Sequence edits in a 90-residue minibinder against a C-type lectin domain protein from Biomphalaria glabrata

The target was a C-type lectin domain-containing protein from the freshwater snail Biomphalaria glabrata; the sequence used may be one domain of it. C-type lectin domains are best known for recognizing carbohydrates.

Target sequence: MWRSQLDYLNYTQARDQCLAKRANLFTVKDVDKLNIAKLINVDFYIGLEDIGRNRTFFWTDDMSVLDESLKLQIFNKGEPNNYAGNEYCVQYAGAFGKVRDVPCNWTANVVCENNCFRF

The site combined a strand carrying Arg100, Asp101 and Val102 with surrounding loops. These loops supplied acidic residues (Asp43, Glu79, Glu87), aromatic ones (Tyr8, Phe96, Trp106), and the polar Asn41 and Asn81.

Starting binder sequence: SNALREVIEELIELLENALSEAENGIFVARHTVNNLEGDVQFVIHKAGNDKDLRKLVRRAYKLLKRLQAAAGVPSLIDFSAYEAAEAAAQ

Computed backbone of the complex, before any changes:
Amino acid sequence: MWRSQLDYLNYTQARDQCLAKRANLFTVKDVDKLNIAKLINVDFYIGLEDIGRNRTFFWTDDMSVLDESLKLQIFNKGEPNNYAGNEYCVQYAGAFGKVRDVPCNWTANVVCENNCFRF
Amino acid sequence: SNALREVIEELIELLENALSEAENGIFVARHTVNNLEGDVQFVIHKAGNDKDLRKLVRRAYKLLKRLQAAAGVPSLIDFSAYEAAEAAAQ
Repeated sequence: MWRSQLDYLNYTQARDQCLAKRANLFTVKDVDKLNIAKLINVDFYIGLEDIGRNRTFFWTDDMSVLDESLKLQIFNKGEPNNYAGNEYCVQYAGAFGKVRDVPCNWTANVVCENNCFRF
Repeated sequence: SNALREVIEELIELLENALSEAENGIFVARHTVNNLEGDVQFVIHKAGNDKDLRKLVRRAYKLLKRLQAAAGVPSLIDFSAYEAAEAAAQ
């Protein structure tokens, strides 16, 4: 069985698809949200960016800063590290149950959420 | 680097287990194969030109291709640049 190429999108495409539905990319602002991502159990972009390209990541729904304590909980050991110098986006990685920094032109599934829509 | 080596070694074990299931006629879910594919893309990217890690990454990639064939799950990621770089390095 062949999946549609529209199911695997780069970051900008995934973000814009959620915005077109008046939603945002899924966020992982606590362990409960990480556990929900584990139930979804596919690779998908989350709404977290290194906007200034200075290793400070922002949640794209409300522009709050990813704090250090949460970073240690949701990323794999030793990440984010930006070895290639172009890892400004973040995906949930289904096989390891953690998030990871990736190049924004890579493709993944799209998961949108409407929680911030009500503001 | 020890953290990345551990990640790649765990990925290899996951790939070997899934491949064993697929080759013995046990169902392997499409999303399982696709998640492993994403992890192979990730470790290819992070390992760069490290000789020891590149050897492990190559093993992971070969296992992924066998798994995709055995499970009947088409690739979602274009690995042609990686394949060309590996061919040139041989």

The binder was a helical minibinder that met this site mainly through helix 2, with helix 1 against target Phe96 and a loop residue, Leu76, against target Tyr8. All structures and binding effects were computed with a structure prediction model that scored the interface; none was measured. Each design was built on the parent sequence, the best design so far, which would be replaced only by a design predicted to bind better.

The first design combined p.Asp39Pro and p.Gln41Val, both in helix 2. Asp39 formed a salt bridge with target Arg100 and packed on Phe96, but also sat near the like-charged Asp43; Gln41 packed on Trp106. The design was predicted to bind worse, so the parent sequence stood. The model did not place the new side chains reliably. Proline fits poorly inside a helix, which may have contributed.

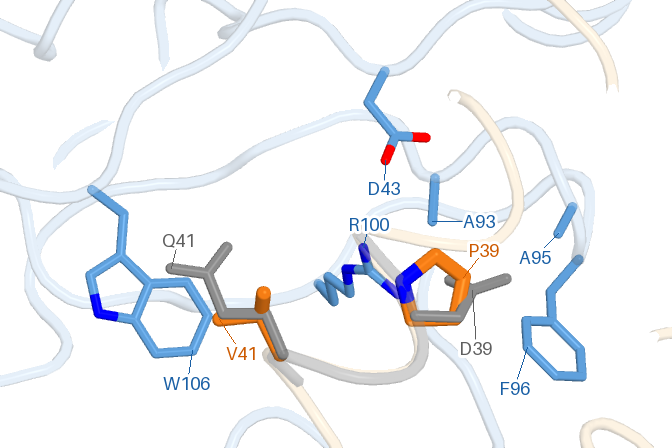
Close-up of p.Asp39Pro and p.Gln41Val laid onto the parent pose, with old side chains gray, new ones orange and target residues, including Asp43, Phe96, Arg100 and Trp106, blue. These views use one predicted model apiece and draw its polar contacts as dashes; only those that persist from model to model count as bonds in the text.

The second design carried p.Asp39Trp and p.His45Phe. Asp39 had the contacts just described, while His45 hydrogen-bonded to target Glu87 and packed on Glu87, Pro103 and Trp106. Predicted affinity was lower, and the parent sequence was kept. No dependable pose emerged. A likely factor is lost polarity, since tryptophan cannot replace aspartate's charge near Arg100, nor phenylalanine the histidine's hydrogen bond.

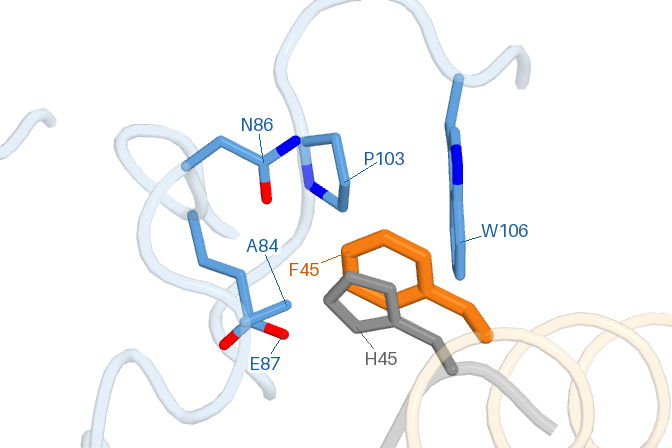
Close-up of p.His45Phe with target residues Ala84, Glu87, Pro103 and Trp106.

The third design paired p.Arg30Ile with p.Phe42Tyr. Arg30 had no lasting contact with the target; Phe42 packed on target Glu79 and Arg100. Predicted affinity was essentially unchanged, and the parent sequence was retained. Tyr42 hydrogen-bonded to Glu79 and packed on Glu79, Arg100, Val102 and Trp106, while Ile30 touched nothing steadily. The contacts do not explain why these additions brought no predicted gain.

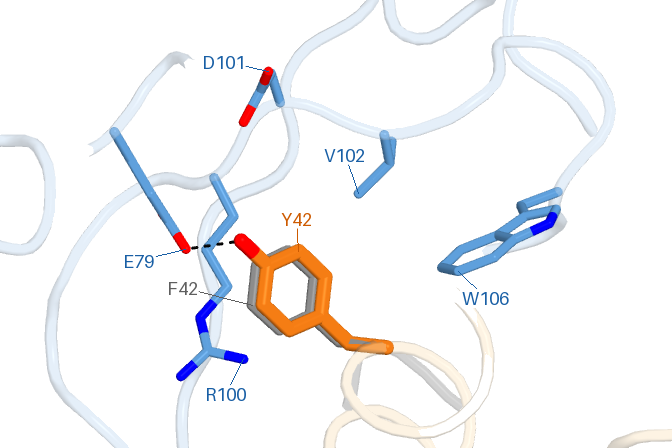
Close-up of p.Phe42Tyr with target residues Glu79, Arg100, Val102 and Trp106.

The fourth design joined p.Leu36Met and p.Gly38Asp. In the parent sequence, Leu36 made only slight contact with target Ala95, and Gly38 only slight contact with Asp43. This design was predicted to bind worse and was set aside, its interface left unresolved by the model. Aspartate is larger than glycine and shares the negative charge of nearby Asp43, so it may have been poorly tolerated, although Met36 could also have mattered.

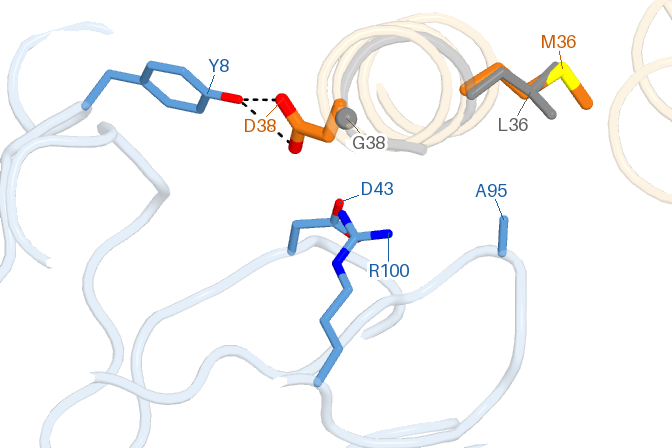
Close-up of p.Gly38Asp and p.Leu36Met with target residues Tyr8, Asp43, Ala95 and Arg100.

The fifth design held p.Gln41Ile and p.Phe42Tyr. Gln41 packed on target Trp106, and Phe42 on Glu79 and Arg100. The prediction was again for weaker binding, and neither edit was carried forward. The new contacts could not be read with confidence. Because p.Phe42Tyr had been neutral alongside p.Arg30Ile, suspicion falls on the loss of glutamine's polar group at position 41, but the pair was not separated.

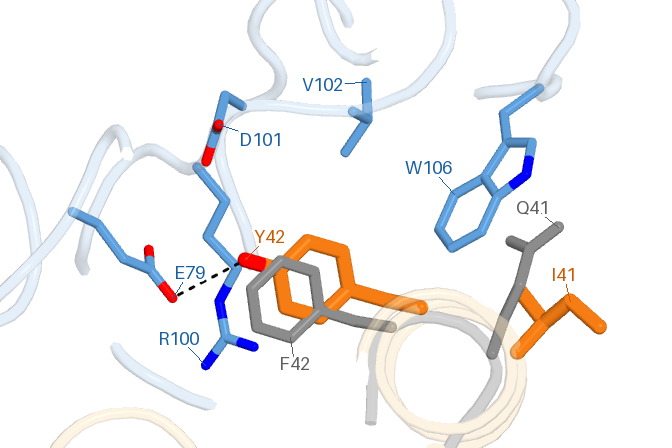
Close-up of p.Phe42Tyr and p.Gln41Ile with target residues Glu79, Arg100, Val102 and Trp106.

The sixth design brought together p.Arg30Met, p.Asn35His and p.Gln41Ile. Arg30 lacked a steady contact and Gln41 packed on target Trp106. Asn35 was more engaged: its side chain hydrogen-bonded to the backbone of Asn41 and Asp43 and packed on Val42, Gly94 and Ala95. Predicted affinity fell, and the parent sequence remained in place. With no trustworthy pose, the cause is open; histidine's greater bulk may have disturbed the close fit of Asn35.

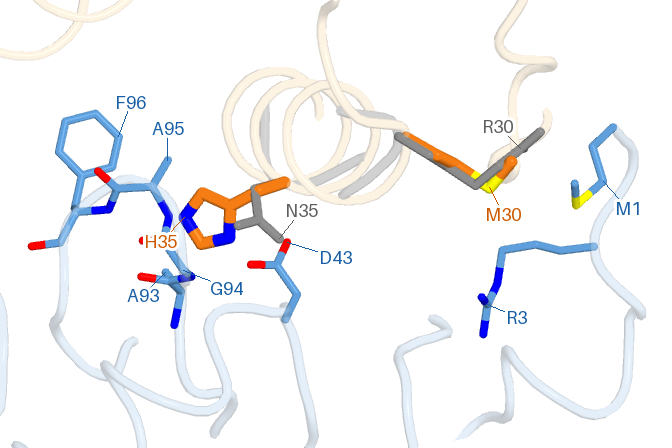
Close-up of p.Asn35His and p.Arg30Met laid onto the parent pose, with target residues including Asp43, Gly94, Ala95 and Phe96.

The seventh design contained p.Asp39Ser and p.Ala81Gly. Asp39 still had its salt bridge to target Arg100, its packing on Phe96 and its like-charged neighbor Asp43; Ala81, in helix 4, had no steady target contact. The design was predicted to bind much better, and both edits entered the parent sequence. Ser39 kept the packing on Phe96 and hydrogen-bonded to Arg100. Removing a negative charge near Asp43 probably helped, though the share of Gly81, which also lacked steady contact, is unknown.

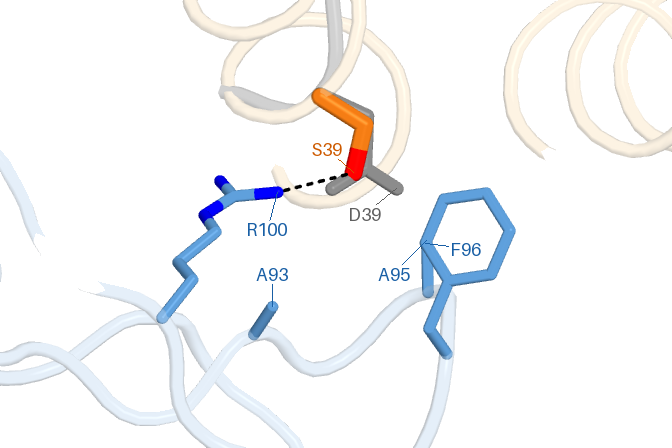
Close-up of p.Asp39Ser with target residues Ala93, Ala95, Phe96 and Arg100.

The eighth design introduced p.Val7Leu, p.Leu11Asp and p.Gly38Trp. Val7 and Leu11, in helix 1, packed on target Phe96, and the backbone of Gly38 now hydrogen-bonded to Arg100. Predicted affinity was much lower, leaving the parent sequence unchanged. The model offered no secure view of the altered interface. Placing a charged aspartate where leucine had met the aromatic Phe96 is one plausible reason, but three edits changed at once.

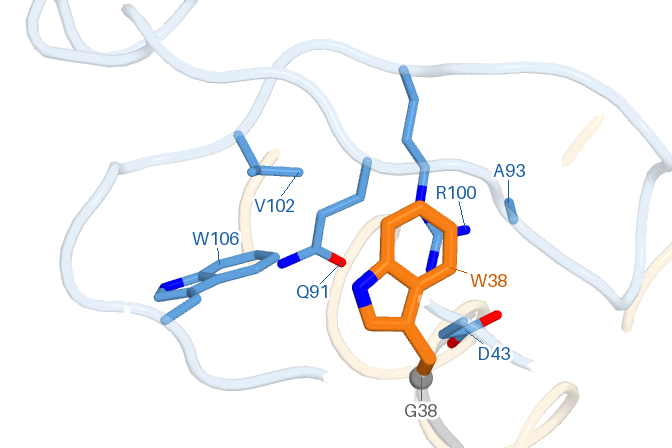
Close-up of p.Gly38Trp laid onto the parent pose, with target residues including Asp43, Arg100, Val102 and Trp106.

The ninth design comprised p.Gln41Asp, p.Lys46Glu and p.Leu76Phe. Gln41 packed on target Trp106 and Leu76 on Tyr8. Lys46 formed salt bridges with Glu87 and Asp101, hydrogen-bonded to Asn81 and packed on Glu87. The combination was predicted to bind much worse and was dropped. Its contacts were too uncertain to interpret, but reversing the charge at position 46 would set glutamate against two acidic target residues, a likely source of repulsion.

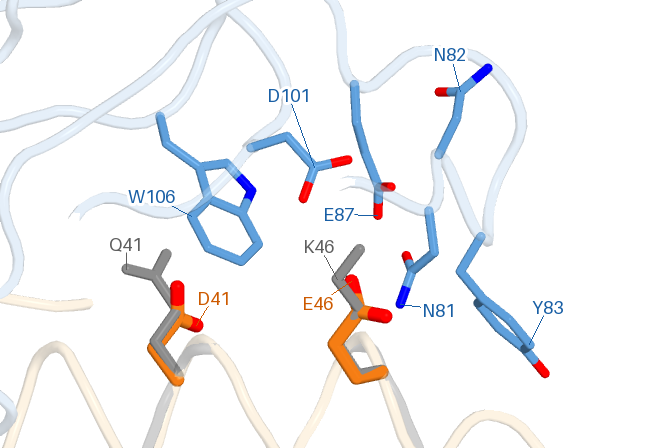
Close-up of p.Lys46Glu and p.Gln41Asp laid onto the parent pose, with target residues including Asn81, Glu87, Asp101 and Trp106.

The tenth design included p.Asn35Lys and p.Pro74Leu. The side chain of Asn35 hydrogen-bonded to target Asn41, including its backbone, and to the backbone of Asp43, while packing on Val42, Gly94 and Ala95. Pro74, in a loop, had no steady contact. This design was predicted to bind much worse, so the parent sequence continued. Lys35 hydrogen-bonded to Asn41 and packed on Asn41, Gly94 and Ala95, but the backbone hydrogen bonds and the packing on Val42 were gone. Leu74 stayed without steady contact. Lysine's longer, charged side chain was apparently a poor substitute.

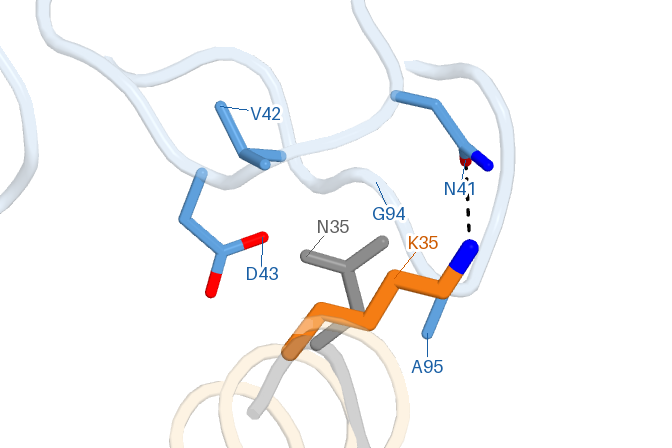
Close-up of p.Asn35Lys with target residues Asn41, Val42, Asp43, Gly94 and Ala95.

The eleventh design combined p.Ser39Asp, p.Lys46Leu and p.Leu76Asn. Ser39 packed on target Phe96 and hydrogen-bonded to Arg100, Lys46 bridged to Glu87 and Asp101, and Leu76 packed on Tyr8. Predicted affinity dropped sharply, and none of the edits was kept. The new side chains had no reliable placement. Leucine carries no charge to pair with Glu87 and Asp101, which may explain part of the loss; the return of aspartate at position 39 may have added to it.

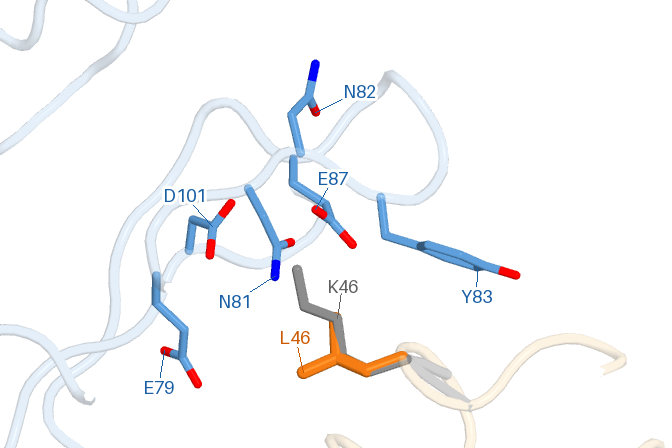
Close-up of p.Lys46Leu laid onto the parent pose, with target residues including Glu79, Asn81, Glu87 and Asp101.

The twelfth design had p.Ser39Leu and p.Phe42Met. Ser39 made the contacts with target Phe96 and Arg100 noted above, and Phe42 now packed on Trp106 as well as Glu79 and Arg100. It was predicted to bind much worse, and the parent sequence was retained. No confident arrangement was available to show what replaced these contacts. Leucine cannot form the hydrogen bond that serine made with Arg100, a probable but unisolated cost.

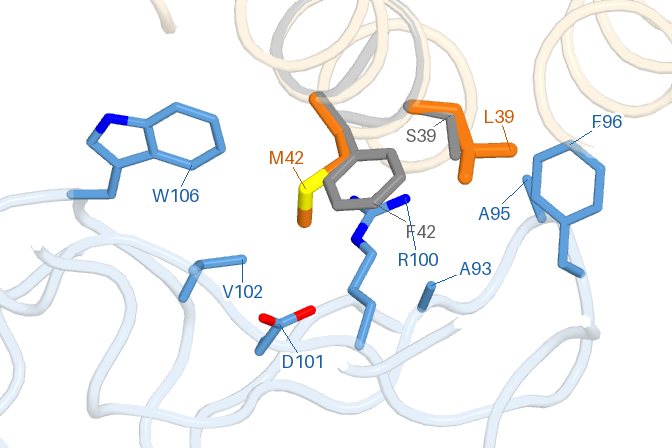
Close-up of p.Phe42Met and p.Ser39Leu laid onto the parent pose, with target residues including Phe96, Arg100, Val102 and Trp106.

The thirteenth design placed p.Phe42Lys beside p.Gly48Phe. Phe42 packed on target Glu79, Arg100 and Trp106, whereas Gly48, in a loop, had no steady contact. The predicted binding was much weaker, and both edits were discarded. The model could not settle the new interface. Lysine would bring a positive charge close to Arg100 in place of an aromatic ring, which may have been unfavorable, though Phe48 cannot be excluded.

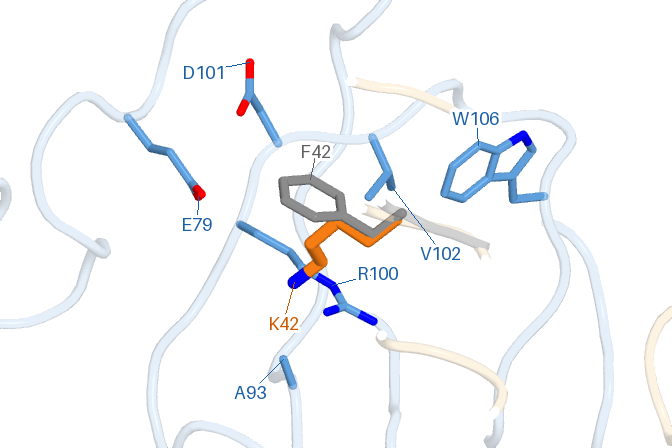
Close-up of p.Phe42Lys laid onto the parent pose, with target residues including Glu79, Arg100, Val102 and Trp106.

The fourteenth design used p.Gly38Pro and p.Ala47Asp. The backbone of Gly38 hydrogen-bonded to target Arg100, while Ala47 had no steady contact. This design, too, was predicted to bind much worse, and the parent sequence stood. Its pose was not dependable. Proline within helix 2 may have disturbed the backbone around position 38, but the effect of Asp47 was not separated.

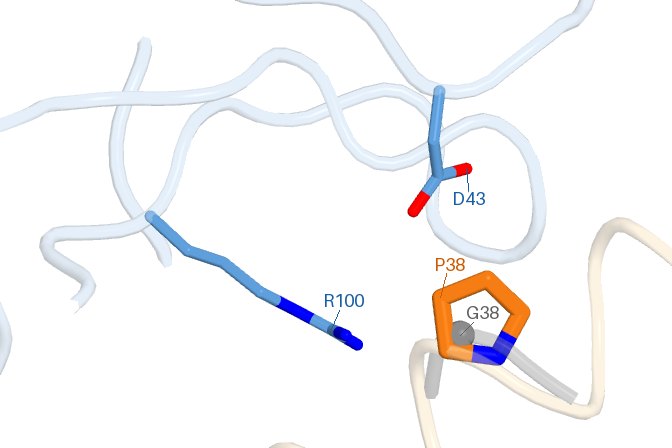
Close-up of p.Gly38Pro with target residues Asp43 and Arg100.

The fifteenth design consisted of p.Asn35Phe, p.Ala47Asp and p.Pro74Ala. Asn35 made its hydrogen bonds to target Asn41 and Asp43 and packed on Val42, Gly94 and Ala95; Ala47 and Pro74 lacked steady contacts. Predicted affinity was much lower, and nothing was carried forward. The resulting contacts remained unclear. Phenylalanine's side chain cannot hydrogen-bond as asparagine did, a likely contributor.

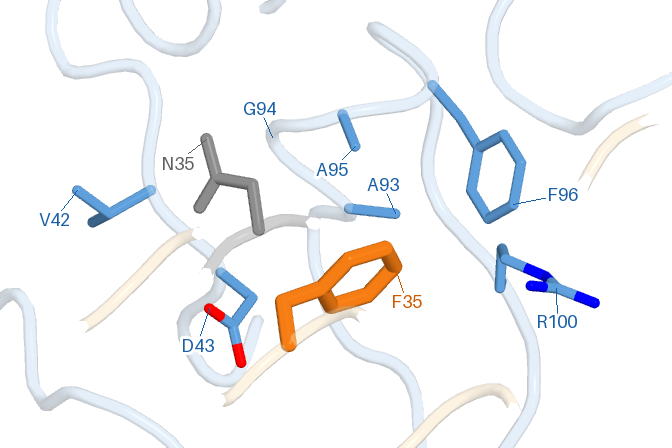
Close-up of p.Asn35Phe with target residues including Val42, Asp43, Gly94 and Ala95.

The sixteenth design united p.Glu10Asp, p.Leu36Gln and p.Lys46Ile. Glu10 packed on target Phe96, Leu36 made slight contact with Ala95, and Lys46 held its salt bridges to Glu87 and Asp101. The design was predicted to bind much worse and did not displace the parent sequence. Without a credible pose, the edits cannot be ranked, but isoleucine has no charge with which to answer the two acidic residues.

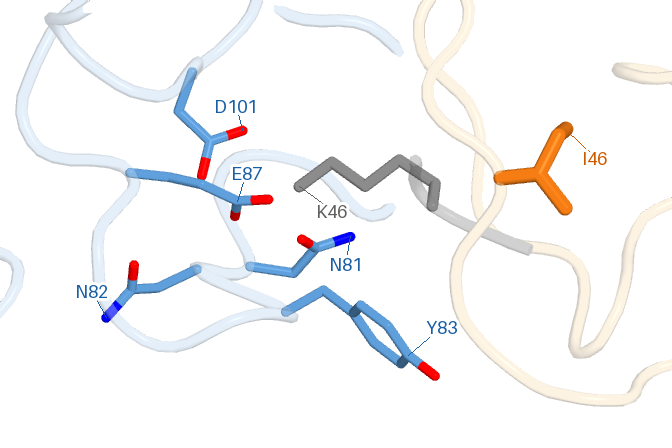
Close-up of p.Lys46Ile laid onto the parent pose, with target residues including Asn81, Tyr83, Glu87 and Asp101.

The seventeenth design contained p.Leu14Lys, p.Gln68Arg and p.Tyr82Phe. Leu14, in helix 1, made only slight contact with target Ala95; Gln68 in helix 3 and Tyr82 in helix 4 had no steady contacts. The design was predicted to bind better, and all three edits joined the parent sequence. Lys14 hydrogen-bonded to the backbone of Ala95 and packed on Phe96. This polar contact, unavailable to leucine, may account for the gain, although Arg68 and Phe82, still without steady contacts, were not tested apart.

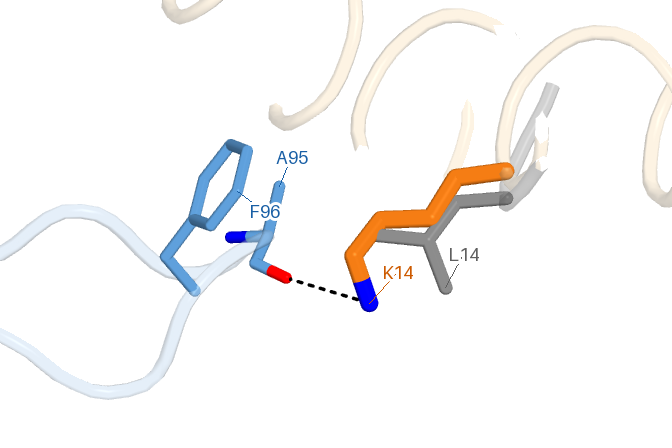
Close-up of p.Leu14Lys with target residues Ala95 and Phe96.

The eighteenth design merged p.Leu11Phe, p.Arg30Thr and p.Gly38Glu. Leu11 packed on target Phe96, Arg30 had no steady contact, and the backbone of Gly38 hydrogen-bonded to Arg100. Predicted affinity was much lower, and the parent sequence was unchanged. The interface could not be modelled with confidence. Glutamate is far larger than glycine, so crowding at position 38 is a reasonable inference, but not an isolated one.

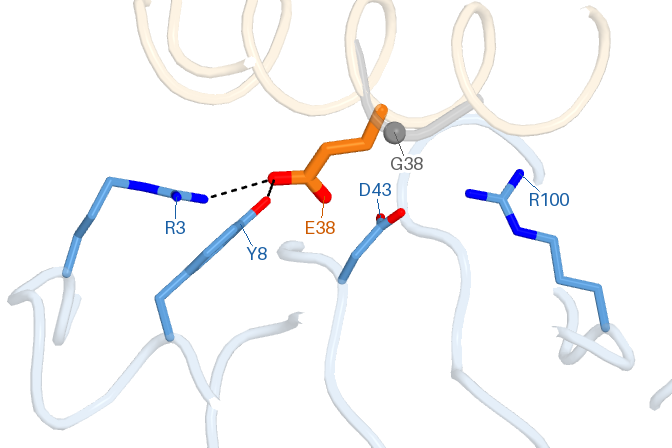
Close-up of p.Gly38Glu with target residues Arg3, Tyr8, Asp43 and Arg100.

The nineteenth design coupled p.Val7Lys with p.Gln41His. Val7 packed on target Phe96 and Gln41 on Trp106. It was predicted to bind much worse, and neither edit was adopted. The model gave no firm replacement contacts. Lysine is longer than valine and charged, so it may have suited the contact with Phe96 poorly from position 7, even though Lys14 packed there from another position.

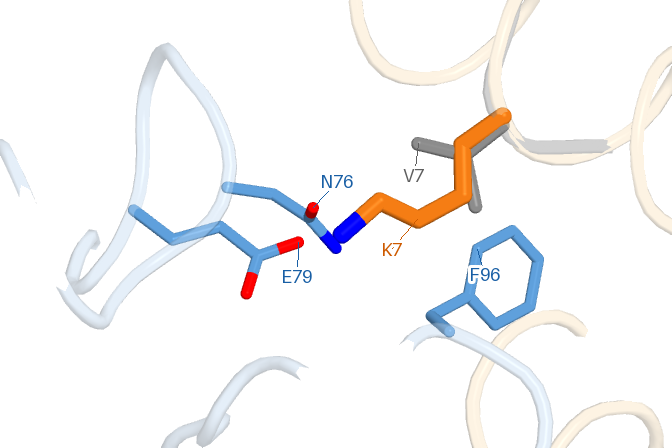
Close-up of p.Val7Lys laid onto the parent pose, with target residues Asn76, Glu79 and Phe96.

The best design overall was therefore the seventeenth, which combined p.Leu14Lys, p.Asp39Ser, p.Gln68Arg, p.Ala81Gly and p.Tyr82Phe. It was predicted to bind much better than the starting design.

Final binder sequence: SNALREVIEELIEKLENALSEAENGIFVARHTVNNLEGSVQFVIHKAGNDKDLRKLVRRAYKLLKRLRAAAGVPSLIDFSGFEAAEAAAQ

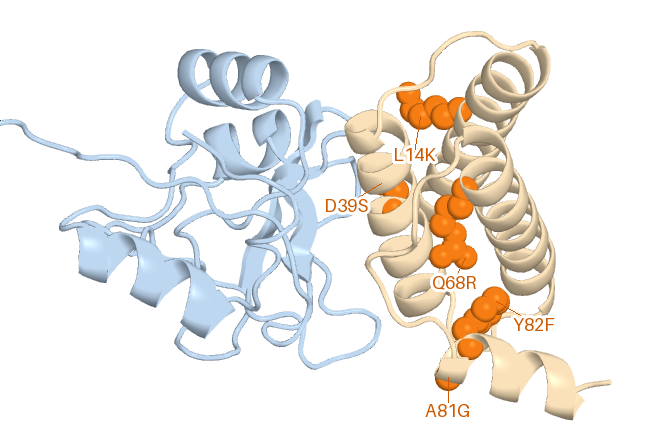
The whole final complex, with the target pale blue, the binder pale orange and the side chains that differ from the start shown as orange spheres.

The predictions favor a binder whose second helix carries most of the interface. Position 46 calls for a positive side chain facing target Glu87 and Asp101; acidic and greasy replacements all accompanied losses. Position 39 favors a small polar residue that can reach Arg100 without adding negative charge near Asp43. Position 35 favors asparagine, whose compact polar side chain bonds to the backbone of Asn41 and Asp43. Position 42 favors an aromatic ring, with tyrosine about as good as phenylalanine, and position 38 favors glycine. Glutamine at 41 and histidine at 45 are best kept, though the reason at 41 remains unclear.

On helix 1, Val7 and Leu11 supply greasy contact with Phe96, while lysine at 14 appears useful for reaching the backbone of Ala95. In the loop, Leu76 suits Tyr8. The patterns to avoid are acidic side chains near Asp43, Glu87 or Asp101, added bulk at position 38, and proline within helix 2. Most edits were tested in combination, so these remain computed preferences rather than proven rules.